# Editing a nanobody against the molybdopterin synthase sulfur carrier subunit

The surface this nanobody covers is a largely hydrophobic patch of strands and loops, bordered by a charged stretch of helix. It belongs to the molybdopterin synthase sulfur carrier subunit from Pseudomonadota. All complexes here are computer models, and the binding outcomes are predicted from them, not measured.

Target sequence: MTSAAEPSTAAVTVLFFARLREELPQPRLHWPWSEAGTVNELRRDIAAQGNDWAALTEDLLVAVNQEMAGPEQTVKPGDEVAFFPPVTGG

Starting nanobody: QVQLQESGGGLVQAGGSLRLSCAASGTISSFYYVGWYRQAPGKEREFVATILGIGYIDYADSVKGRFTISRDNAKNTVYLQMNSLKPEDTAVYYCAVIDKSDPDYDYWGQGTQVTVSS

Predicted structure:
Amino acid sequence: MTSAAEPSTAAVTVLFFARLREELPQPRLHWPWSEAGTVNELRRDIAAQGNDWAALTEDLLVAVNQEMAGPEQTVKPGDEVAFFPPVTGG
Amino acid sequence: QVQLQESGGGLVQAGGSLRLSCAASGTISSFYYVGWYRQAPGKEREFVATILGIGYIDYADSVKGRFTISRDNAKNTVYLQMNSLKPEDTAVYYCAVIDKSDPDYDYWGQGTQVTVSS
């Protein structure tokens, strides 16, 4: 019987920056993610936890592996995804 | 290992200015994330300003227009220029850094005291 892959290879690292670090319960998640999907699918999966996590359905900017990305960007197991608010005038 | 050293804090009159520095040393390759936070006695730590390696810059509403974050990549140093200081800006100011090569770990400085007298 073959051992399953390590749990860390079936997950993404999710980071929250700027005011999101204060608004959300955690500054960082290691989120189960076994196959490639999109940024939108990831944020909705996390937002399904409800409560404060619904903030992930807002108009946010995203970076994947430290490069700015759009909502259709592919996210694979092992990727790093960062969310941060859009810059506002006040 | 990365070490952060904040400097530039001190006592200043209301309306004055200070420039904080956060210098990184050790095995840092480049900044992915730099954030400035502050904590006044009896309050929770609050976000002040951030600059990301990808060019994103943002400020808390309470400091927007008065504070400016910038960086000097050759020195691995980030600055917070604080103008038009108010007594409510009094706090210990901390920098937090994520190294581009090790995004799973936050590095924090020891903090620098800023005191704004009326």
């Amino acid at each position: 019987m073959t051992s399953a892959a390590e749990p860390s290879t079936a997950a993404v690292t999710v980071l929250f920056f700027a005011r999101l670090r204060e608004e959300l319960p955690q500054p960082r998640l290691h989120w189960p993610w076994s196959e490639a999907g999109t940024v939108n699918e990831l944020r909705r999966d996390i937002a399904a936890q409800g409560n404060d996590w619904a903030a992930l359905t807002e108009d946010l900017l995203v970076a994947v592996n430290q490069e700015m990305a759009g909502p259709e960007q592919t996210v694979k197991p092992g990727d790093e995804v960062a969310f941060f608010p859009p810059v506002t005038g006040g | 290992q990365v070490q952060l050293q904040e400097s530039g804090g001190g006592l200043v009159q209301a309306g004055g200015s200070l420039r904080l520095s956060c210098a990184a040393s050790g095995t840092i390759s480049s900044f992915y994330y730099v954030g400035w936070y502050r904590q006044a006695p009896g309050k929770e730590r609050e976000f002040v300003a951030t600059i990301l390696g990808i060019g994103y810059i943002d400020y808390a509403d309470s400091v927007k227009g008065r504070f400016t974050i910038s960086r000097d990549n050759a020195k691995n140093t980030v600055y917070l220029q604080m103008n038009s200081l108010k007594p409510e800006d009094t706090a210990v100011y901390y920098c937090a850094v994520i190294d581009k090569s090790d995004p799973d770990y936050d590095y924090w400085g020891q903090g620098t005291q800023v005191t704004v007298s009326s």

Numbering runs sequentially along each chain, not by an antibody scheme.

At the start, the binder's Tyr32, Tyr33, Leu52 and Ile98 surround target Phe17. CDR2 covers the target's Met68, Phe84 and Val87, CDR3 reaches its Arg21, Arg28 and Glu80, and framework Phe47 lies against its helix. Each mutant is made from the incumbent, the best design so far, and compared with it.

## I54L and Y56F

With I54L and Y56F in CDR2, the mutant is less likely to bind, by the model. Binder Ile54 rests on target Met68 and Phe84, while binder Tyr56 hydrogen-bonds to the backbone of target Pro85. Phenylalanine lacks the hydroxyl for that bond, a plausible cost, but the mutant has no reliable pose and either edit could be responsible.

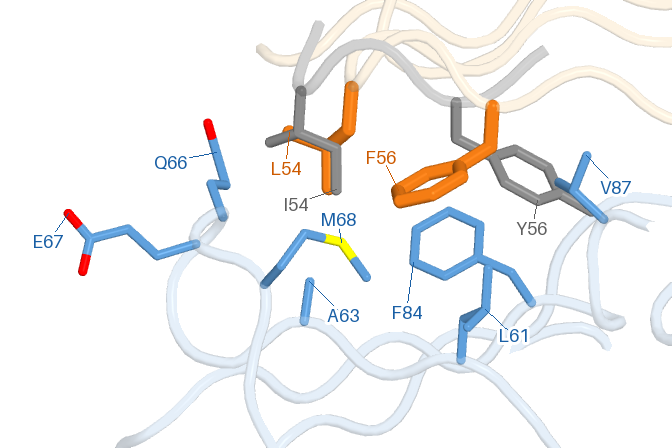
Y56F and I54L near target Leu61, Met68 and Phe84, with old side chains gray, new ones orange and target residues blue. The close-ups each come from a single predicted structure, whose polar contacts are dashed; a bond that most other predictions lack is treated as absent in the text.

## I98P and Y105L

The CDR3 pair I98P and Y105L lowers the predicted chance of binding. Binder Ile98 sits against target Phe17, whereas binder Tyr105 only grazes target Arg28. Proline may remove packing or distort the loop, though the new contacts are uncertain.

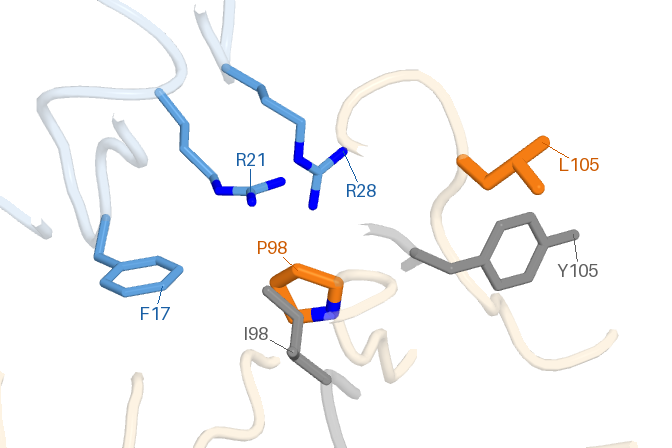
I98P and Y105L laid onto the earlier design's pose, beside target Phe17, Arg21 and Arg28.

## P103V

P103V, in CDR3, makes binding more likely in the model, and this mutant becomes the incumbent. Like proline, valine touches target Glu80 and makes a backbone hydrogen bond to target Arg28, but it also reaches target Leu15, a suitably nonpolar partner. Elsewhere, binder Tyr33 gains contact with target Arg21, and binder Asp104 hydrogen-bonds to target His30. Both added packing and a less constrained loop may contribute.

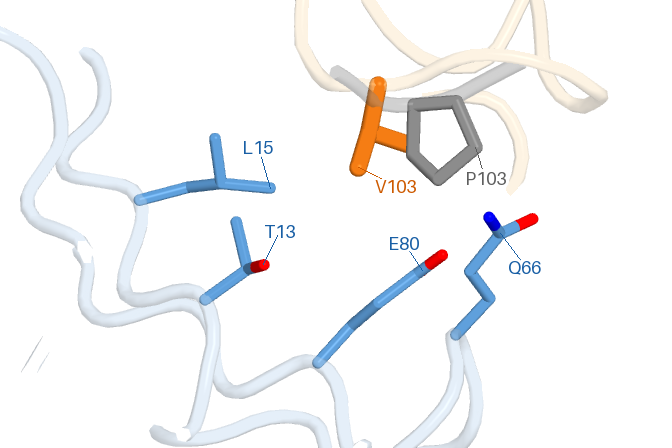
P103V with target Thr13, Leu15, Gln66 and Glu80.

## I98F and D106N

Combining I98F and D106N in CDR3 leaves the mutant far less likely to bind, by the model. Binder Asp106 forms salt bridges with target Arg21 and Arg28, which neutral asparagine cannot replace. Phenylalanine might also crowd target Phe17. No dependable pose emerges, and the two effects cannot be separated.

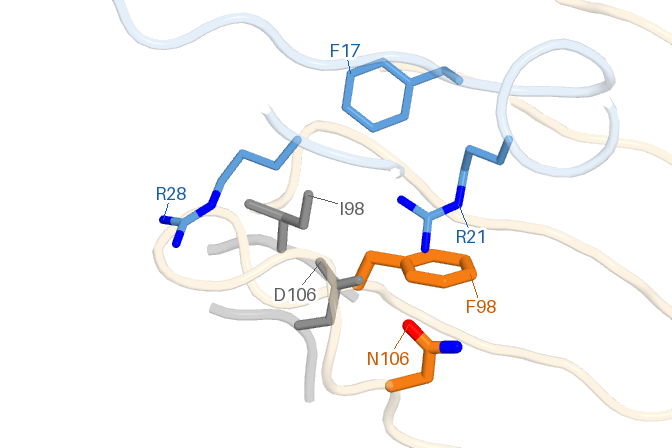
I98F and D106N beside target Phe17, Arg21 and Arg28.

## Y56W and D58I

The model rates the CDR2 mutant carrying Y56W and D58I less likely to bind. Binder Tyr56 nestles among target Ala18, Leu61, Phe84, Pro85 and Val87, and binder Asp58 skims the edge of that site. Tryptophan may fit poorly there, but the mutant's placement is unresolved and isoleucine could share the blame.

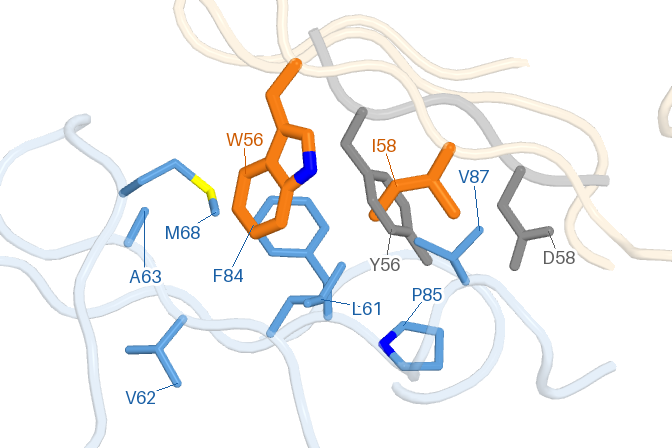
Y56W and D58I near target Leu61, Phe84, Pro85 and Val87.

## Y56S

Y56S alone makes predicted binding far less likely. The model cannot place this mutant with confidence. Serine keeps a hydroxyl, but is probably too short to reach the backbone of target Pro85 or to cover target Leu61 and Phe84 as the ring does.

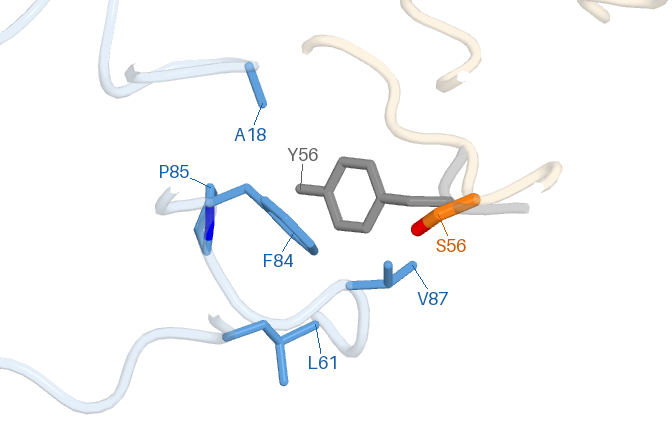
Y56S overlaid on the earlier design's pose, among target Leu61, Phe84 and Pro85.

## D104R

After D104R in CDR3, the modelled chance of binding is about the same, so the incumbent stays. The hydrogen bond to target His30 disappears, and the new arginine merely brushes target Arg28. Since even a charge reversal is tolerated, that bond seems to contribute little.

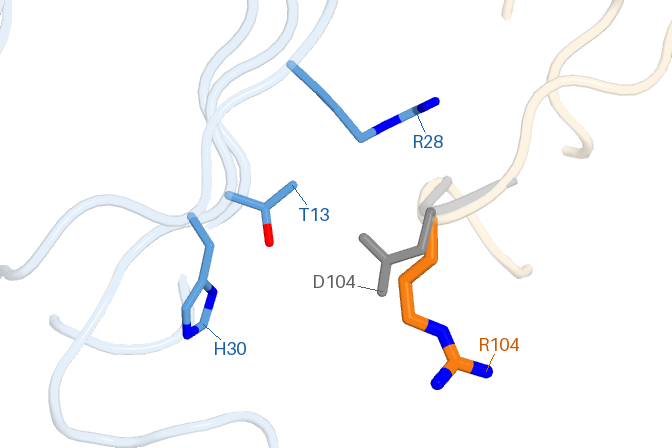
D104R with target Thr13, Arg28 and His30.

## D106Q

The single edit D106Q gives a mutant far less likely to bind, by the model. Its pose is uncertain, but glutamine is longer than aspartate and has no charge to offer target Arg21 and Arg28. This suggests that the salt bridges matter, and that D106N could account for the earlier loss.

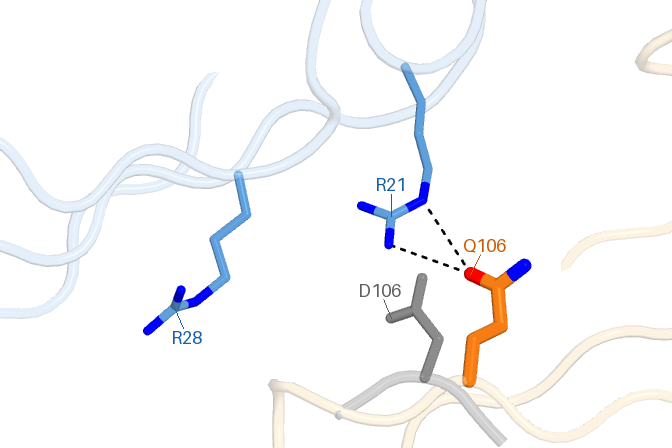
D106Q beside target Arg21 and Arg28.

## Y32F and Y33V

Together, Y32F and Y33V in CDR1 sharply reduce the predicted likelihood of binding. Both binder tyrosines lean on target Phe17, with the first also meeting target Gln66 and the second target Arg21. Trading a ring for a short, branched valine is the more drastic change, although no trustworthy pose shows its effect.

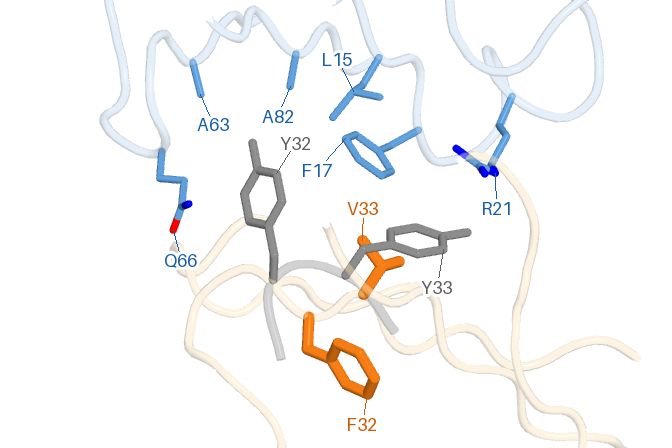
Y32F and Y33V near target Phe17, Arg21 and Gln66.

## Y56M

With Y56M, binding is far less likely in the model, which finds no convincing arrangement for the complex. Methionine is hydrophobic, but offers neither a flat ring for target Phe84 nor a hydroxyl for the backbone of target Pro85. Nonpolar character alone appears insufficient.

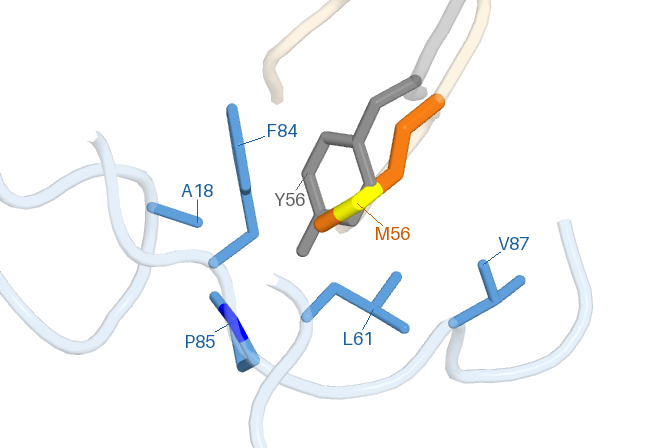
Y56M among target Ala18, Leu61, Phe84, Pro85 and Val87.

## Y32F and D104S

Y32F paired with D104S leaves the predicted likelihood of binding essentially unchanged, and neither is kept. Binder Phe32 preserves the contacts with target Phe17 and Gln66, while binder Ser104 gives up the bond to target His30. The hydroxyl at position 32 thus looks dispensable, pointing to Y33V as the likelier cause of the earlier CDR1 loss.

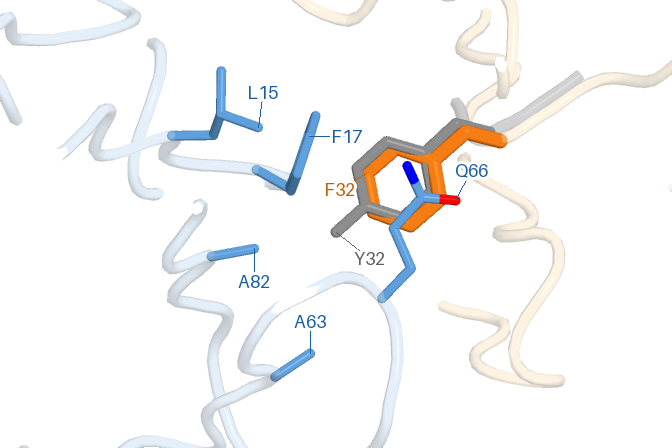
Y32F with target Leu15, Phe17, Ala63 and Gln66.

## L52I and V103P

The mutant with L52I and V103P is less likely to bind, by the model. Restoring proline undoes the edit that reached target Leu15, which may be explanation enough. Isoleucine could also disturb the fit of CDR2 against target Phe17 and Phe84, but the new contacts cannot be assigned.

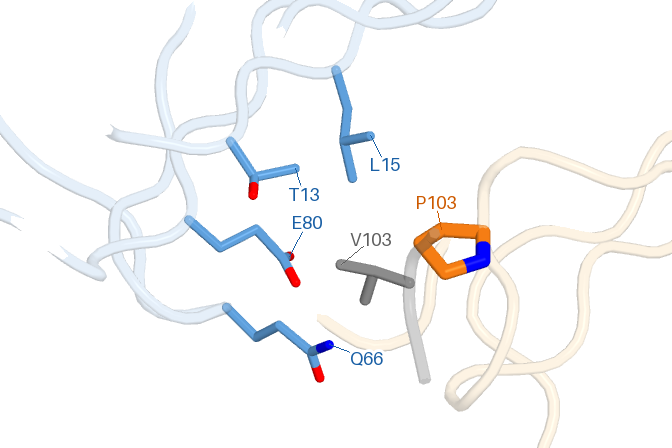
V103P beside target Thr13, Leu15, Gln66 and Glu80.

## D58N

D58N makes no appreciable difference to the modelled chance of binding and is not carried forward. Aspartate and asparagine both make only glancing contact with target Ala18, Pro85 and Val87, and asparagine also grazes target Pro86. Unlike binder Asp106, this acid has no salt bridge to lose, which may explain the tolerance.

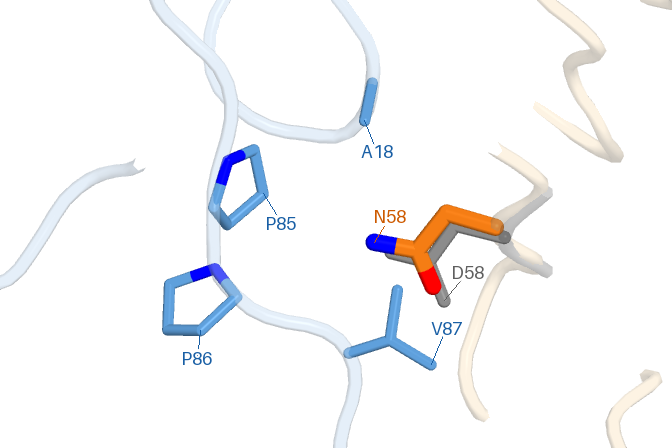
D58N near target Ala18, Pro85, Pro86 and Val87.

## Y33E and L52F

By the model, Y33E with L52F is far less likely to bind. One edit removes a ring beside target Phe17 and Arg21. The other adds a ring where binder Leu52 spans target Phe17 and Phe84. Lost packing and crowding are both plausible, and the pose is too uncertain to decide.

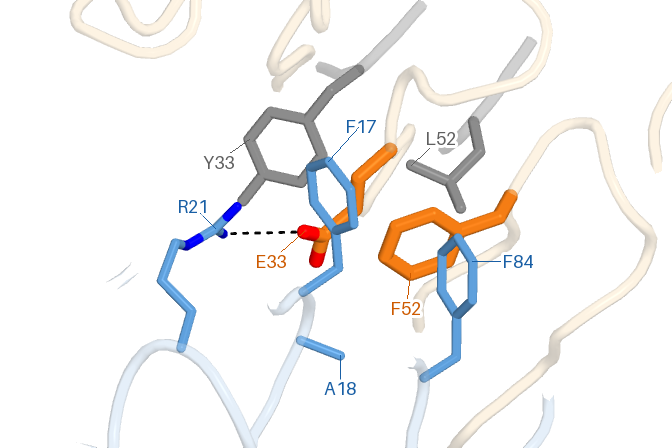
L52F and Y33E with target Phe17, Arg21 and Phe84.

## Y33E

On its own, Y33E is about as likely to bind as the incumbent in the model, and is set aside. Binder Glu33 still touches target Phe17, perhaps through its methylene groups, but loses target Arg21 despite the opposite charge. Other contacts shift both ways: binder Tyr32 gains target Leu15, for example, while binder Lys100 loses its backbone bond to target Gln66. This result implicates L52F in the previous mutant's loss.

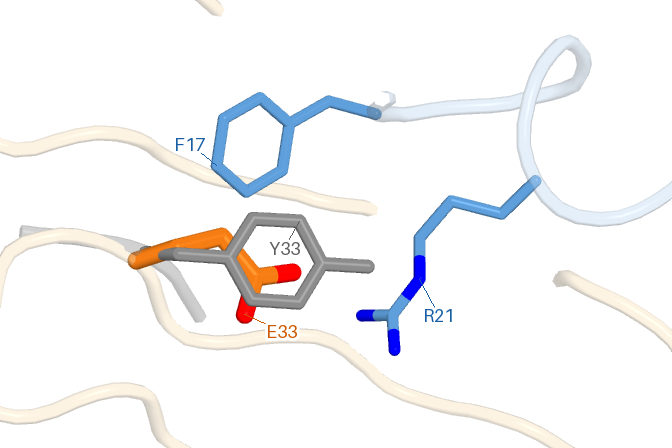
Y33E beside target Phe17 and Arg21.

## Y56F and D104F

Predicted binding becomes less likely with Y56F and D104F. No pose is well supported, but phenylalanine side chains cannot make the old hydrogen bonds to target Pro85 and His30. Because binder position 104 tolerates arginine and serine, suspicion falls on the missing Tyr56 hydroxyl, though Y56F is not isolated here.

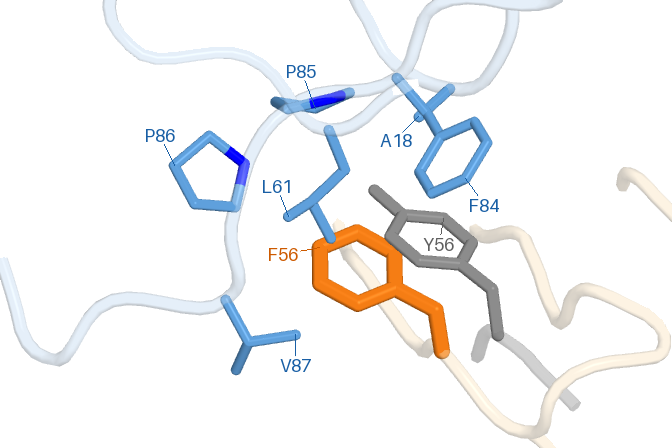
Y56F among target Leu61, Phe84, Pro85 and Val87.

## Y32W and Y105R

Y32W and Y105R yield a mutant more likely to bind, by the model, and both join Val103 in the incumbent. Binder Trp32 keeps target Phe17 and Gln66, extends to target Ala63, and hydrogen-bonds to target Glu80, as the starting design's tyrosine does. Binder Arg105 only skims target Arg28, like its predecessor, and binder Ile54 loses a contact with target Gln66. The larger ring is the more visible explanation, but the gain belongs to the pair.

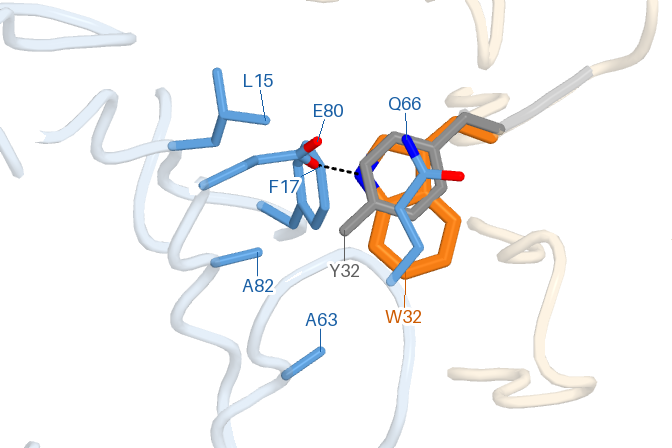
Y32W with target Phe17, Ala63, Gln66 and Glu80.

## L52H and Y56F

Introducing L52H and Y56F makes binding far less likely in the model. Histidine brings a polar ring to where leucine meets target Phe17 and Phe84, and phenylalanine again forfeits the bond to target Pro85. Both could hurt, although there is no credible pose to inspect.

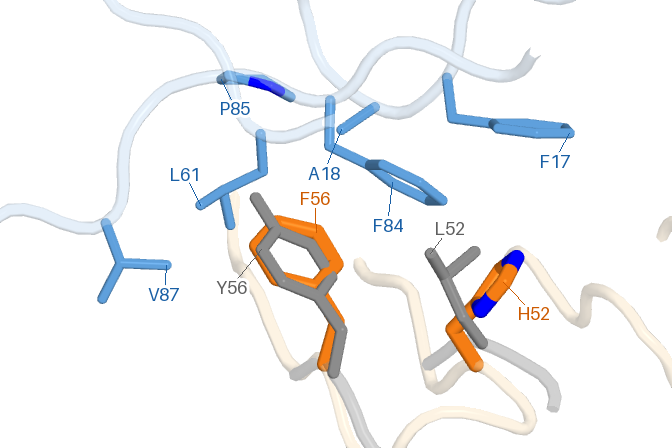
Y56F and L52H near target Phe17, Leu61, Phe84 and Pro85.

## Y33W and I57T

With Y33W and I57T, the mutant is far more likely to bind, by the model, and becomes the incumbent. Binder Trp33 meets target Phe17 and Arg21 just as tyrosine does, and CDR2 position 57 still only grazes target Val87. Binder Tyr37 gains a hydrogen bond to target Glu22 as binder Phe47 loses one, and binder Tyr56 regains target Ala18. A broader ring may cover the same partners better, but these contacts do not explain so large a gain, and neither edit is tested alone.

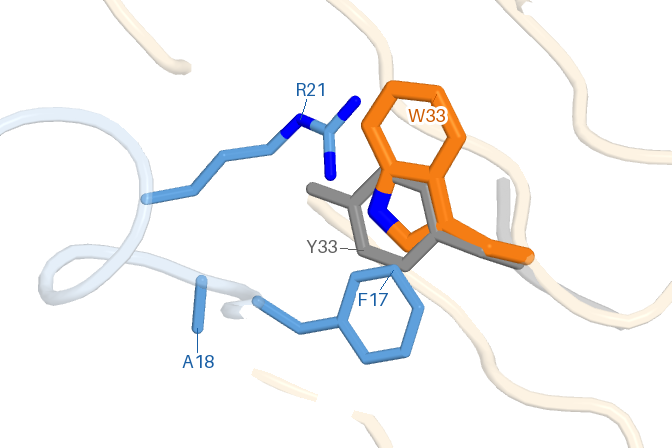
Y33W beside target Phe17, Ala18 and Arg21.

## What this target wants from a binder

The best design overall carries Y32W, Y33W, I57T, P103V and Y105R. Its interface is confidently modelled, and it is predicted to be far more likely to bind than the start.

Final nanobody: QVQLQESGGGLVQAGGSLRLSCAASGTISSFWWVGWYRQAPGKEREFVATILGIGYTDYADSVKGRFTISRDNAKNTVYLQMNSLKPEDTAVYYCAVIDKSDVDRDYWGQGTQVTVSS

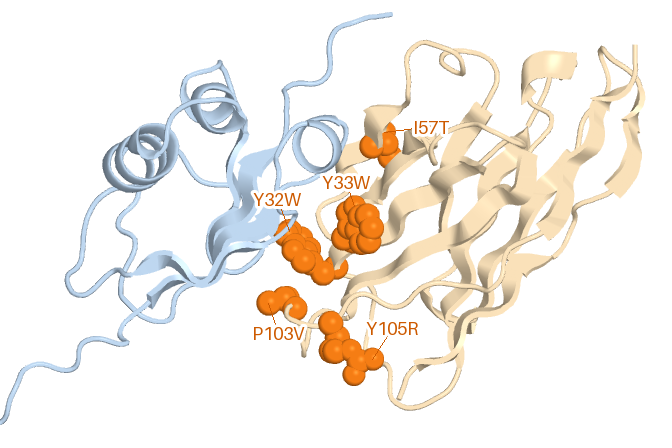
The final complex, with the target pale blue, the binder pale orange and side chains that differ from the start as orange spheres.

The predictions favor a hydrophobic collar around target Phe17, built from binder Trp32, Trp33, Leu52 and Ile98, though each tryptophan arrives with a companion edit and position 33 also accepts glutamate. Single edits give the clearest support to three binder residues: Tyr56, whose ring lies against target Leu61 and Phe84 while its hydroxyl reaches the Pro85 backbone; Asp106, whose charge pairs with target Arg21 and Arg28; and Val103, which adds nonpolar contact with target Leu15.

They disfavor replacing binder Tyr56, neutralizing Asp106 or putting a bulky ring at position 52. Paired edits also cast doubt on valine at 33 and on replacing Ile98. Binder positions 58 and 104 look more forgiving: losing the hydrogen bond at 104 costs little in the model, so a visible contact is not always an important one.